Client: The target is a syntaxin N-terminal domain-containing protein from Pentapetalae.

Its sequence: MDAANRLSAIAAEMGQLQNEIQQHHRVLNSFLRSVRTMDPARKEARIRATRERIEGLEERQQALRAEQQTLIVHGALGRLED

The starting binder: SIWYIRFDALQRIGANPGKPKLFEAAYRAFISLVEERMAEDKAEGSEGAEREYRMLLRLRAGARRLHRRVRAR

Modelled complex:
Amino acid sequence: MDAANRLSAIAAEMGQLQNEIQQHHRVLNSFLRSVRTMDPARKEARIRATRERIEGLEERQQALRAEQQTLIVHGALGRLED
Amino acid sequence: SIWYIRFDALQRIGANPGKPKLFEAAYRAFISLVEERMAEDKAEGSEGAEREYRMLLRLRAGARRLHRRVRAR
């Protein structure tokens, strides 16, 4: 595996995940700030679903961060030259 | 600290002129990791988080200087 290519691919996916997380946070904030009447059960269900989606995206981010850290250290260790 | 280990790794990659693509990718990953942690430390605001934030500021500056040196080669 080419570590440079994998690091670049992770960076691109991390950017995508951050955009998606920000988008869901905007949706969540609009529900939490709304003073308009909405069926309380429907509002609560939407908030819960949005929070669950954010949590899933954050778990994926954490996994990718761990891989980034591993690749940086392993890349340095593979520099021993004759 | 783990941040010192990561910075040392970046320096070792940068010292190898034969792998500029790896250095560029590792540099960008390192900056991303640092800036994310800095944001978390800023939001936390504890005394320990403030100390880590200041250390991360110095590491980010060091990484940026290293990046400039490597690109100048």

Consultant: All structures and outcomes here are computed predictions, with no binding measurements behind them.

Client: Is binding better after L22A+F30Y, or not?

Consultant: Not. It's predicted to be far worse, so the start remains our working design. In the binder's second helix, Leu22 rests against target Ala3 and Ala4, while Phe30 only grazes target Ile72. The variant has no reliable placement on the target. Alanine probably gives up useful nonpolar contact, but tyrosine's added hydroxyl could share the blame.

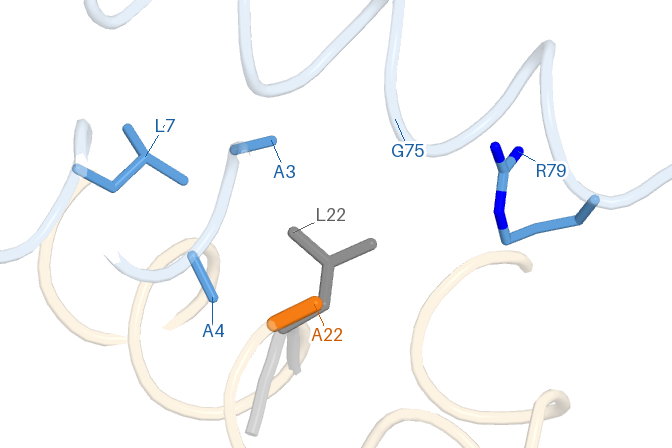
L22A is overlaid on the earlier pose near target Ala3 and Ala4, with the old side chain gray, the new one orange and target residues blue. Throughout, dashed lines are the polar contacts of just the one model drawn; the discussion ignores those that don't recur across predictions.

Client: Does K21Y confer improved recognition of the target?

Consultant: No, predicted recognition worsens. Binder Lys21, in the second helix, just brushes target Ala4, and with tyrosine the docking becomes uncertain. A flexible, charged side chain may suit this edge better than an aromatic ring, though so faint a contact explains little.

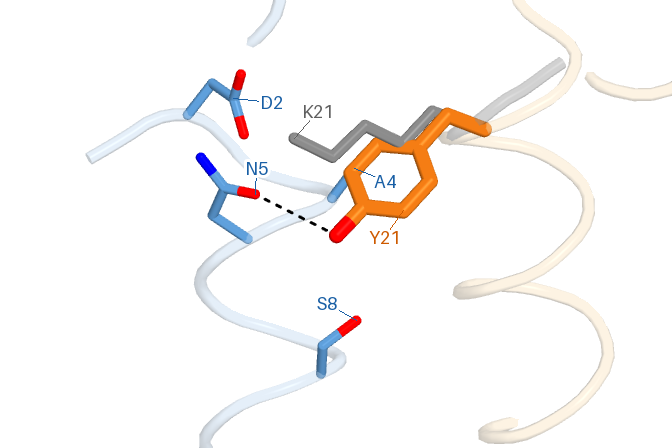
K21Y is shown with target Asp2, Ala4, Asn5 and Ser8.

Client: If you tried A9T in the binder, what outcome for binding would you anticipate?

Consultant: A large predicted decline. Ala9, on the binder's first helix, sits against target Ile72, and the threonine variant finds no convincing bound arrangement. Threonine branches right beside the backbone, so it may crowd a close fit, and it also favors helices less than alanine does.

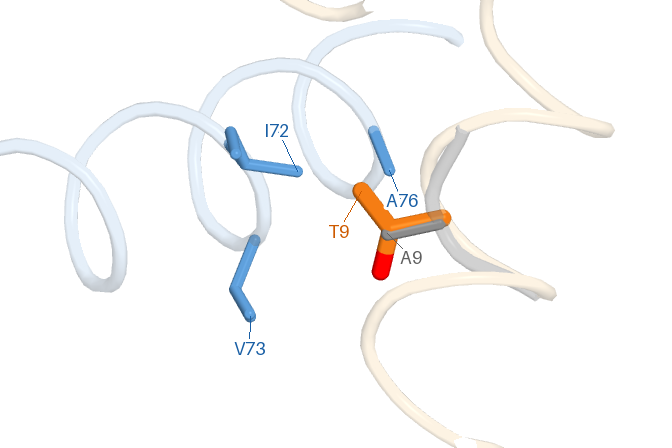
A9T is overlaid on the earlier pose beside target Ile72, Val73 and Ala76.

Client: Is binding better after I13P+K21E, or not?

Consultant: It's computed to be much worse. Binder Ile13, in the first helix, covers target Gly75 and Ala76, and binder Lys21 lies at the fringe by target Ala4. After both mutations, no contacts can be trusted. Proline lacks the backbone hydrogen a helix needs, making it a likely culprit, but this round cannot separate it from the charge reversal.

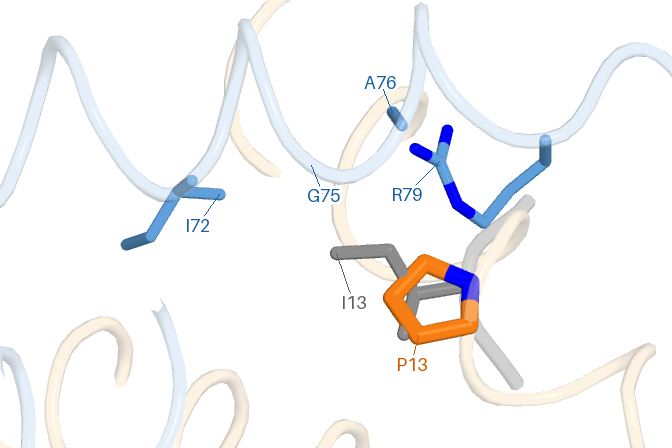
I13P is overlaid on the earlier pose near target Ile72, Gly75 and Ala76.

Client: Does K19G improve recognition of the target?

Consultant: No, modelled recognition worsens. Lys19 lies in a binder loop and skims target Arg79, whereas the glycine variant has no dependable position. That touch hardly accounts for the loss; perhaps glycine loosens the loop that connects the helices.

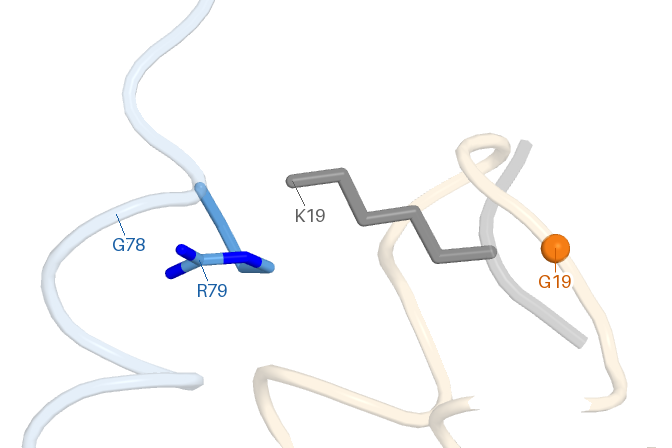
K19G is overlaid on the earlier pose beside target Gly78 and Arg79.

Client: What would you anticipate for binding with A25W?

Consultant: A steep decline, by prediction. Binder Ala25, in the second helix, nestles against target Ala4 and Leu7. With tryptophan, the complex is poorly defined. A methyl group lets helices approach closely, and a double ring probably holds them apart.

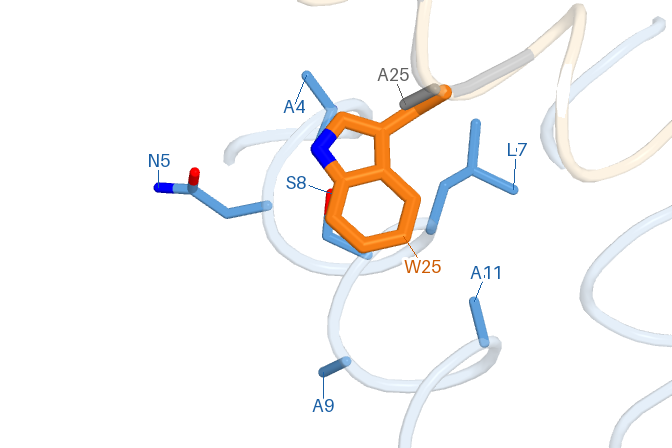
A25W is overlaid on the earlier pose near target Ala4, Leu7 and Ser8.

Client: Is binding better after A26R, or not?

Consultant: Not. It's expected to be far worse. Ala26, on the binder's second helix, lightly touches target Leu7 and Ile72, and the arginine variant cannot be placed with confidence. Both neighbors are hydrophobic, so a long, charged side chain likely finds neither room nor a partner for its charge.

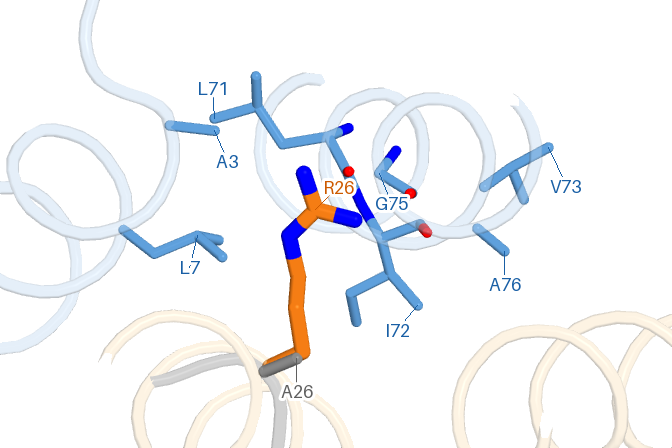
A26R is overlaid on the earlier pose near target Leu7 and Ile72.

Client: Does A9Y confer improved recognition?

Consultant: No, predicted recognition worsens sharply. The contact between binder Ala9 and target Ile72 gives way to an uncertain arrangement. Tyrosine can pack well against isoleucine given space, but that space seems to be missing here.

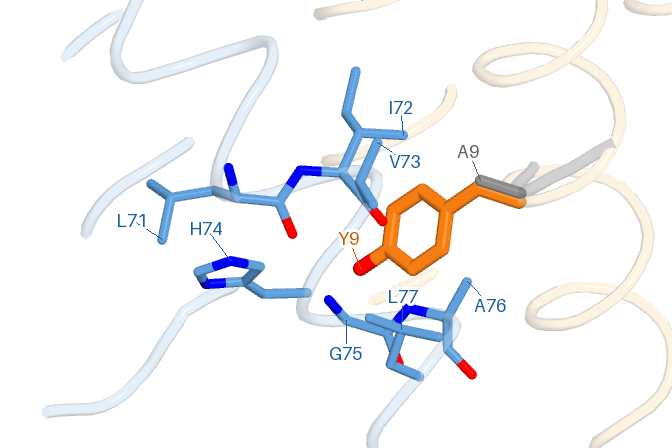
A9Y is overlaid on the earlier pose beside target Ile72, Val73 and Ala76.

Client: And if you tried A9W, what would you anticipate?

Consultant: A predicted decline, so the working design is still the start. Again, no clear docking replaces the fit of binder Ala9 against target Ile72. Crowding is plausible, although the contacts don't explain why tryptophan costs less than the smaller threonine or tyrosine.

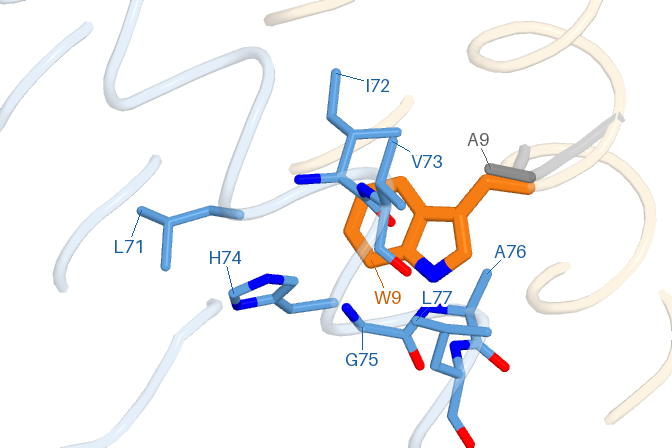
A9W is overlaid on the earlier pose near target Ile72, Val73 and Ala76.

Client: Is binding better after A26S+E36D, or not?

Consultant: Better, yes, in the prediction, and both mutations enter the working design. Binder Ser26 grazes target Leu7 and Ile72 just as alanine does. Farther along the second helix, binder Glu36 lies against target Arg65 and forms a salt bridge with it; the shorter Asp36 keeps that charge pairing without the packing. This round alone doesn't show which mutation helps.

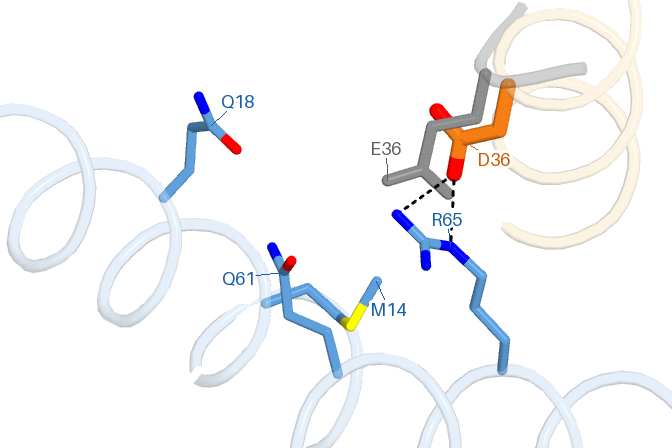
E36D is shown with target Met14, Gln18, Gln61 and Arg65.

Client: Does A9M improve recognition of the target?

Consultant: No, computed recognition is far worse. In the working design, binder Ala9 meets target Ile72 and Val73, but with methionine no trustworthy complex emerges. Methionine is nonpolar, flexible and comfortable in helices, which strengthens the inference that this position needs something small.

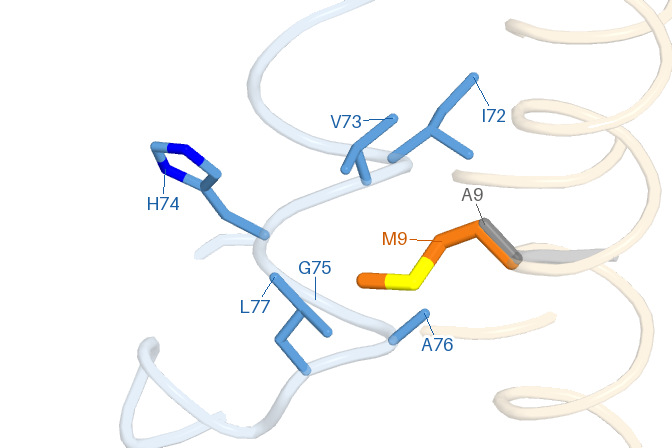
A9M is overlaid on the earlier pose beside target Ile72, Val73 and Ala76.

Client: What outcome would you anticipate from I13W?

Consultant: A large drop in predicted binding. Binder Ile13 lies across target Ile72, Gly75 and Ala76, while the tryptophan variant's placement is doubtful. Glycine and alanine leave a shallow patch on the target helix, which isoleucine apparently fits better than a broad, rigid ring.

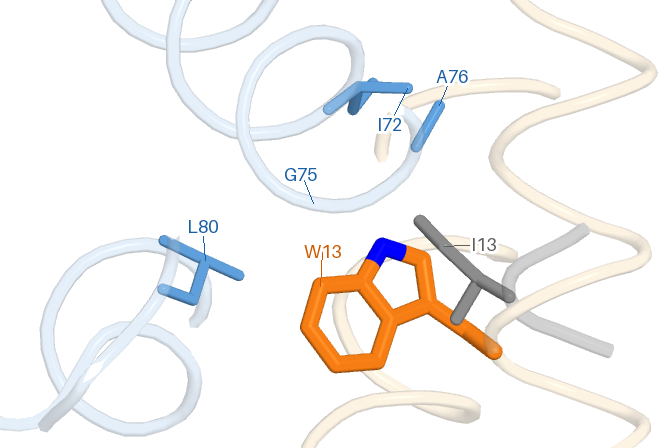
I13W is shown with target Ile72, Gly75, Ala76 and Leu80.

Client: Is binding better after I13L+L22I, or not?

Consultant: Not. It's modelled as far worse. Binder Ile13 contacts target Ile72, Gly75 and Ala76, and binder Leu22 contacts target Ala3 and Ala4; neither replacement has contacts I can rely on. These swaps preserve size and hydrophobicity while moving a branch, so shape seems to matter at one or both positions.

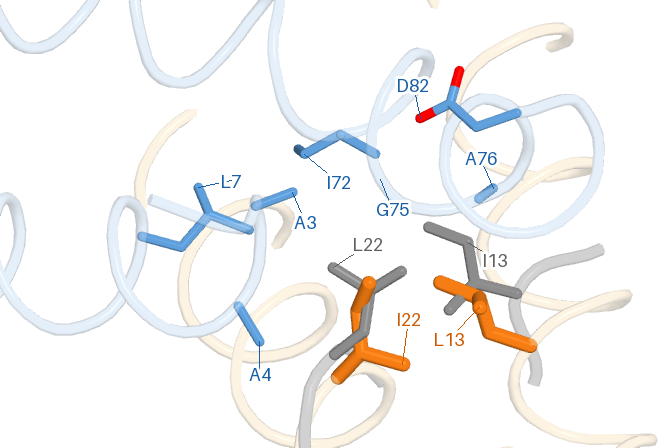
I13L+L22I is shown with target Ala3, Ala4, Ile72, Gly75 and Ala76.

Client: Does D36G confer improved recognition?

Consultant: No; predicted recognition is essentially unaffected, and the working design keeps Asp36. Glycine loses the salt bridge to target Arg65 and makes no lasting contact of its own. The bridge therefore appears to contribute little overall, as often happens when water competes for charged groups.

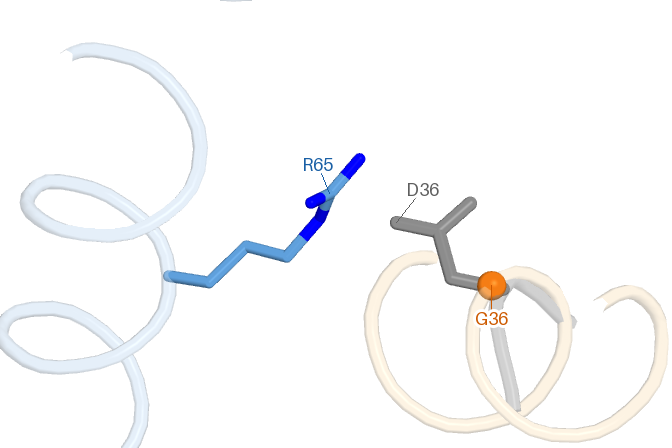
D36G is shown with target Arg65.

Client: If you tried L33Y, what would you anticipate?

Consultant: A large decline in computed binding. Binder Leu33, in the second helix, leans on target Arg65, Gln68 and Gln69. Tyrosine still packs against Arg65 and Gln68, and adds hydrogen bonds to Gln68 and the Arg65 backbone. However, it loses Gln69, while binder Ala9 loses its packing with target Ile72, and binder Ala29 with target Gln68. The ring may shift the whole binder, costing more than the hydrogen bonds repay.

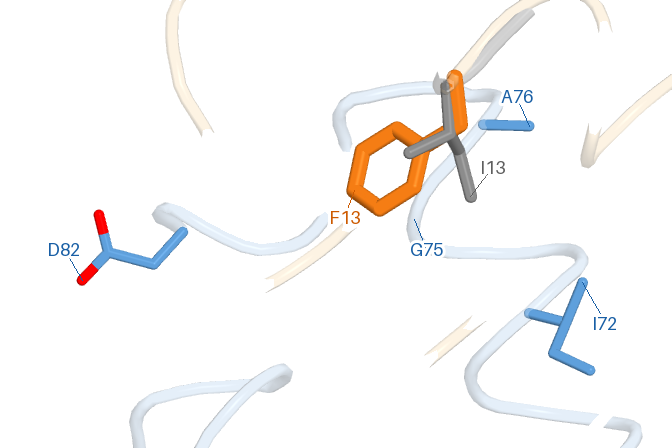
I13F is overlaid on the earlier pose near target Ile72, Gly75 and Ala76.

Client: Taking these in their proper order, I13F comes between D36G and L33Y. Is binding better after I13F, or not?

Consultant: Not. It's predicted to be far worse. Replacing binder Ile13, which spans target Ile72, Gly75 and Ala76, leaves the docking unresolved. Phenylalanine is hydrophobic too, so its flat ring is probably a poor match in shape. The working design thus goes unchanged into the L33Y round, and keeps Leu33 after it.

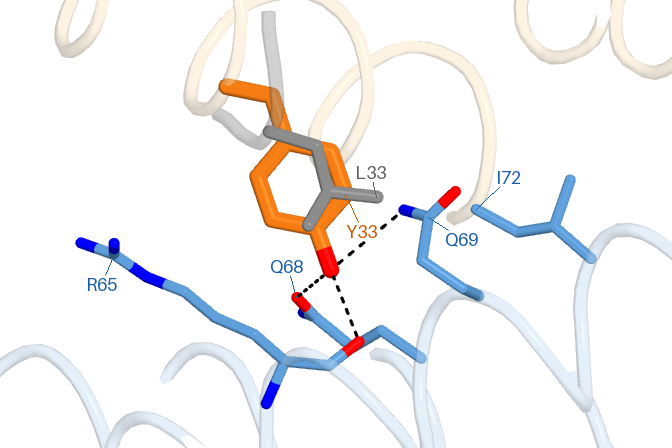
L33Y is shown with target Arg65, Gln68, Gln69 and Ile72.

Client: Does S26A improve recognition of the target?

Consultant: Yes, predicted recognition improves, and the working design returns to Ala26. Either residue only brushes target Leu7 and Ile72, but alanine may better suit these nonpolar neighbors and the binder's own helix. E36D is now the sole difference from the start, so it earns the credit for the earlier gain. Since glycine does about as well as aspartate there, the benefit may come from removing glutamate.

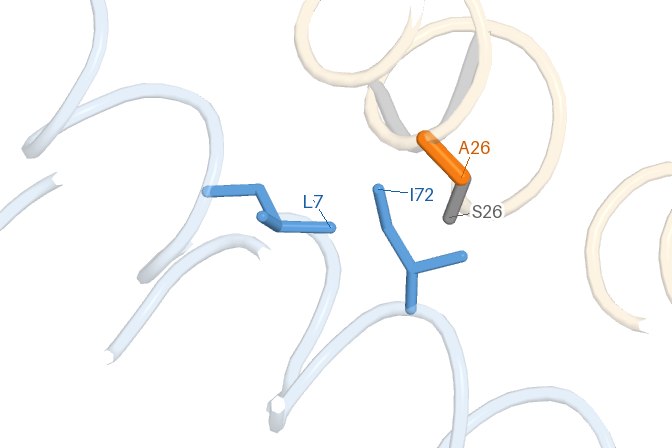
S26A is shown with target Leu7 and Ile72.

Client: What outcome for binding would you anticipate from R6L?

Consultant: A predicted improvement, and the mutation is kept. Arg6, on the binder's first helix, lies against target Gln69 and hydrogen-bonds to it. Leucine gives up that bond, stays against Gln69 and also reaches target Ile72. Extending the hydrophobic cover over Ile72 plausibly outweighs the lost polar contact.

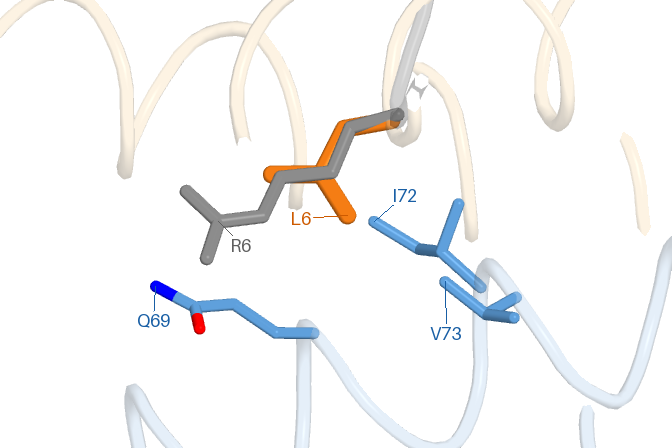
R6L is shown with target Gln69, Ile72 and Val73.

Client: Which design comes out best overall?

Consultant: The one carrying R6L+E36D, which has a confidently modelled interface and is predicted to bind far better than the start.

Its sequence: SIWYILFDALQRIGANPGKPKLFEAAYRAFISLVEDRMAEDKAEGSEGAEREYRMLLRLRAGARRLHRRVRAR

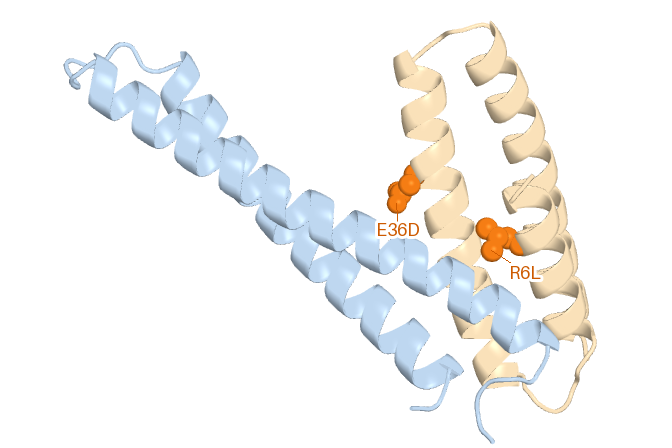
The whole final complex shows the target in pale blue, the binder in pale orange and the R6L+E36D side chains as orange spheres.

Client: What does this target want from a binder?

Consultant: The predictions favor a close, mostly nonpolar fit. On the binder's first helix, that means Leu6 against target Gln69 and Ile72, a small Ala9 against Ile72, and Ile13 over target Gly75 and Ala76, with binder Arg12 also meeting Ala76. On the second helix, they favor Leu22 against target Ala3, Ala4 and Gly75, alanines at 25 and 26 near target Leu7, and Leu33 along target Arg65 and Gln69. Binder Ala29 meets target Gln68, though no alternative is tested there. At binder position 36, aspartate is preferred to glutamate, yet its salt bridge looks dispensable.

They disfavor larger side chains at binder positions 9, 25 and 26, aromatic rings at 13, 21 and 33, and glycine at 19. Proline in the first helix and swaps between leucine and isoleucine also warrant caution, although they appear only in paired mutations. Preserving the snug packing around target Ile72 seems to matter more than adding hydrogen bonds.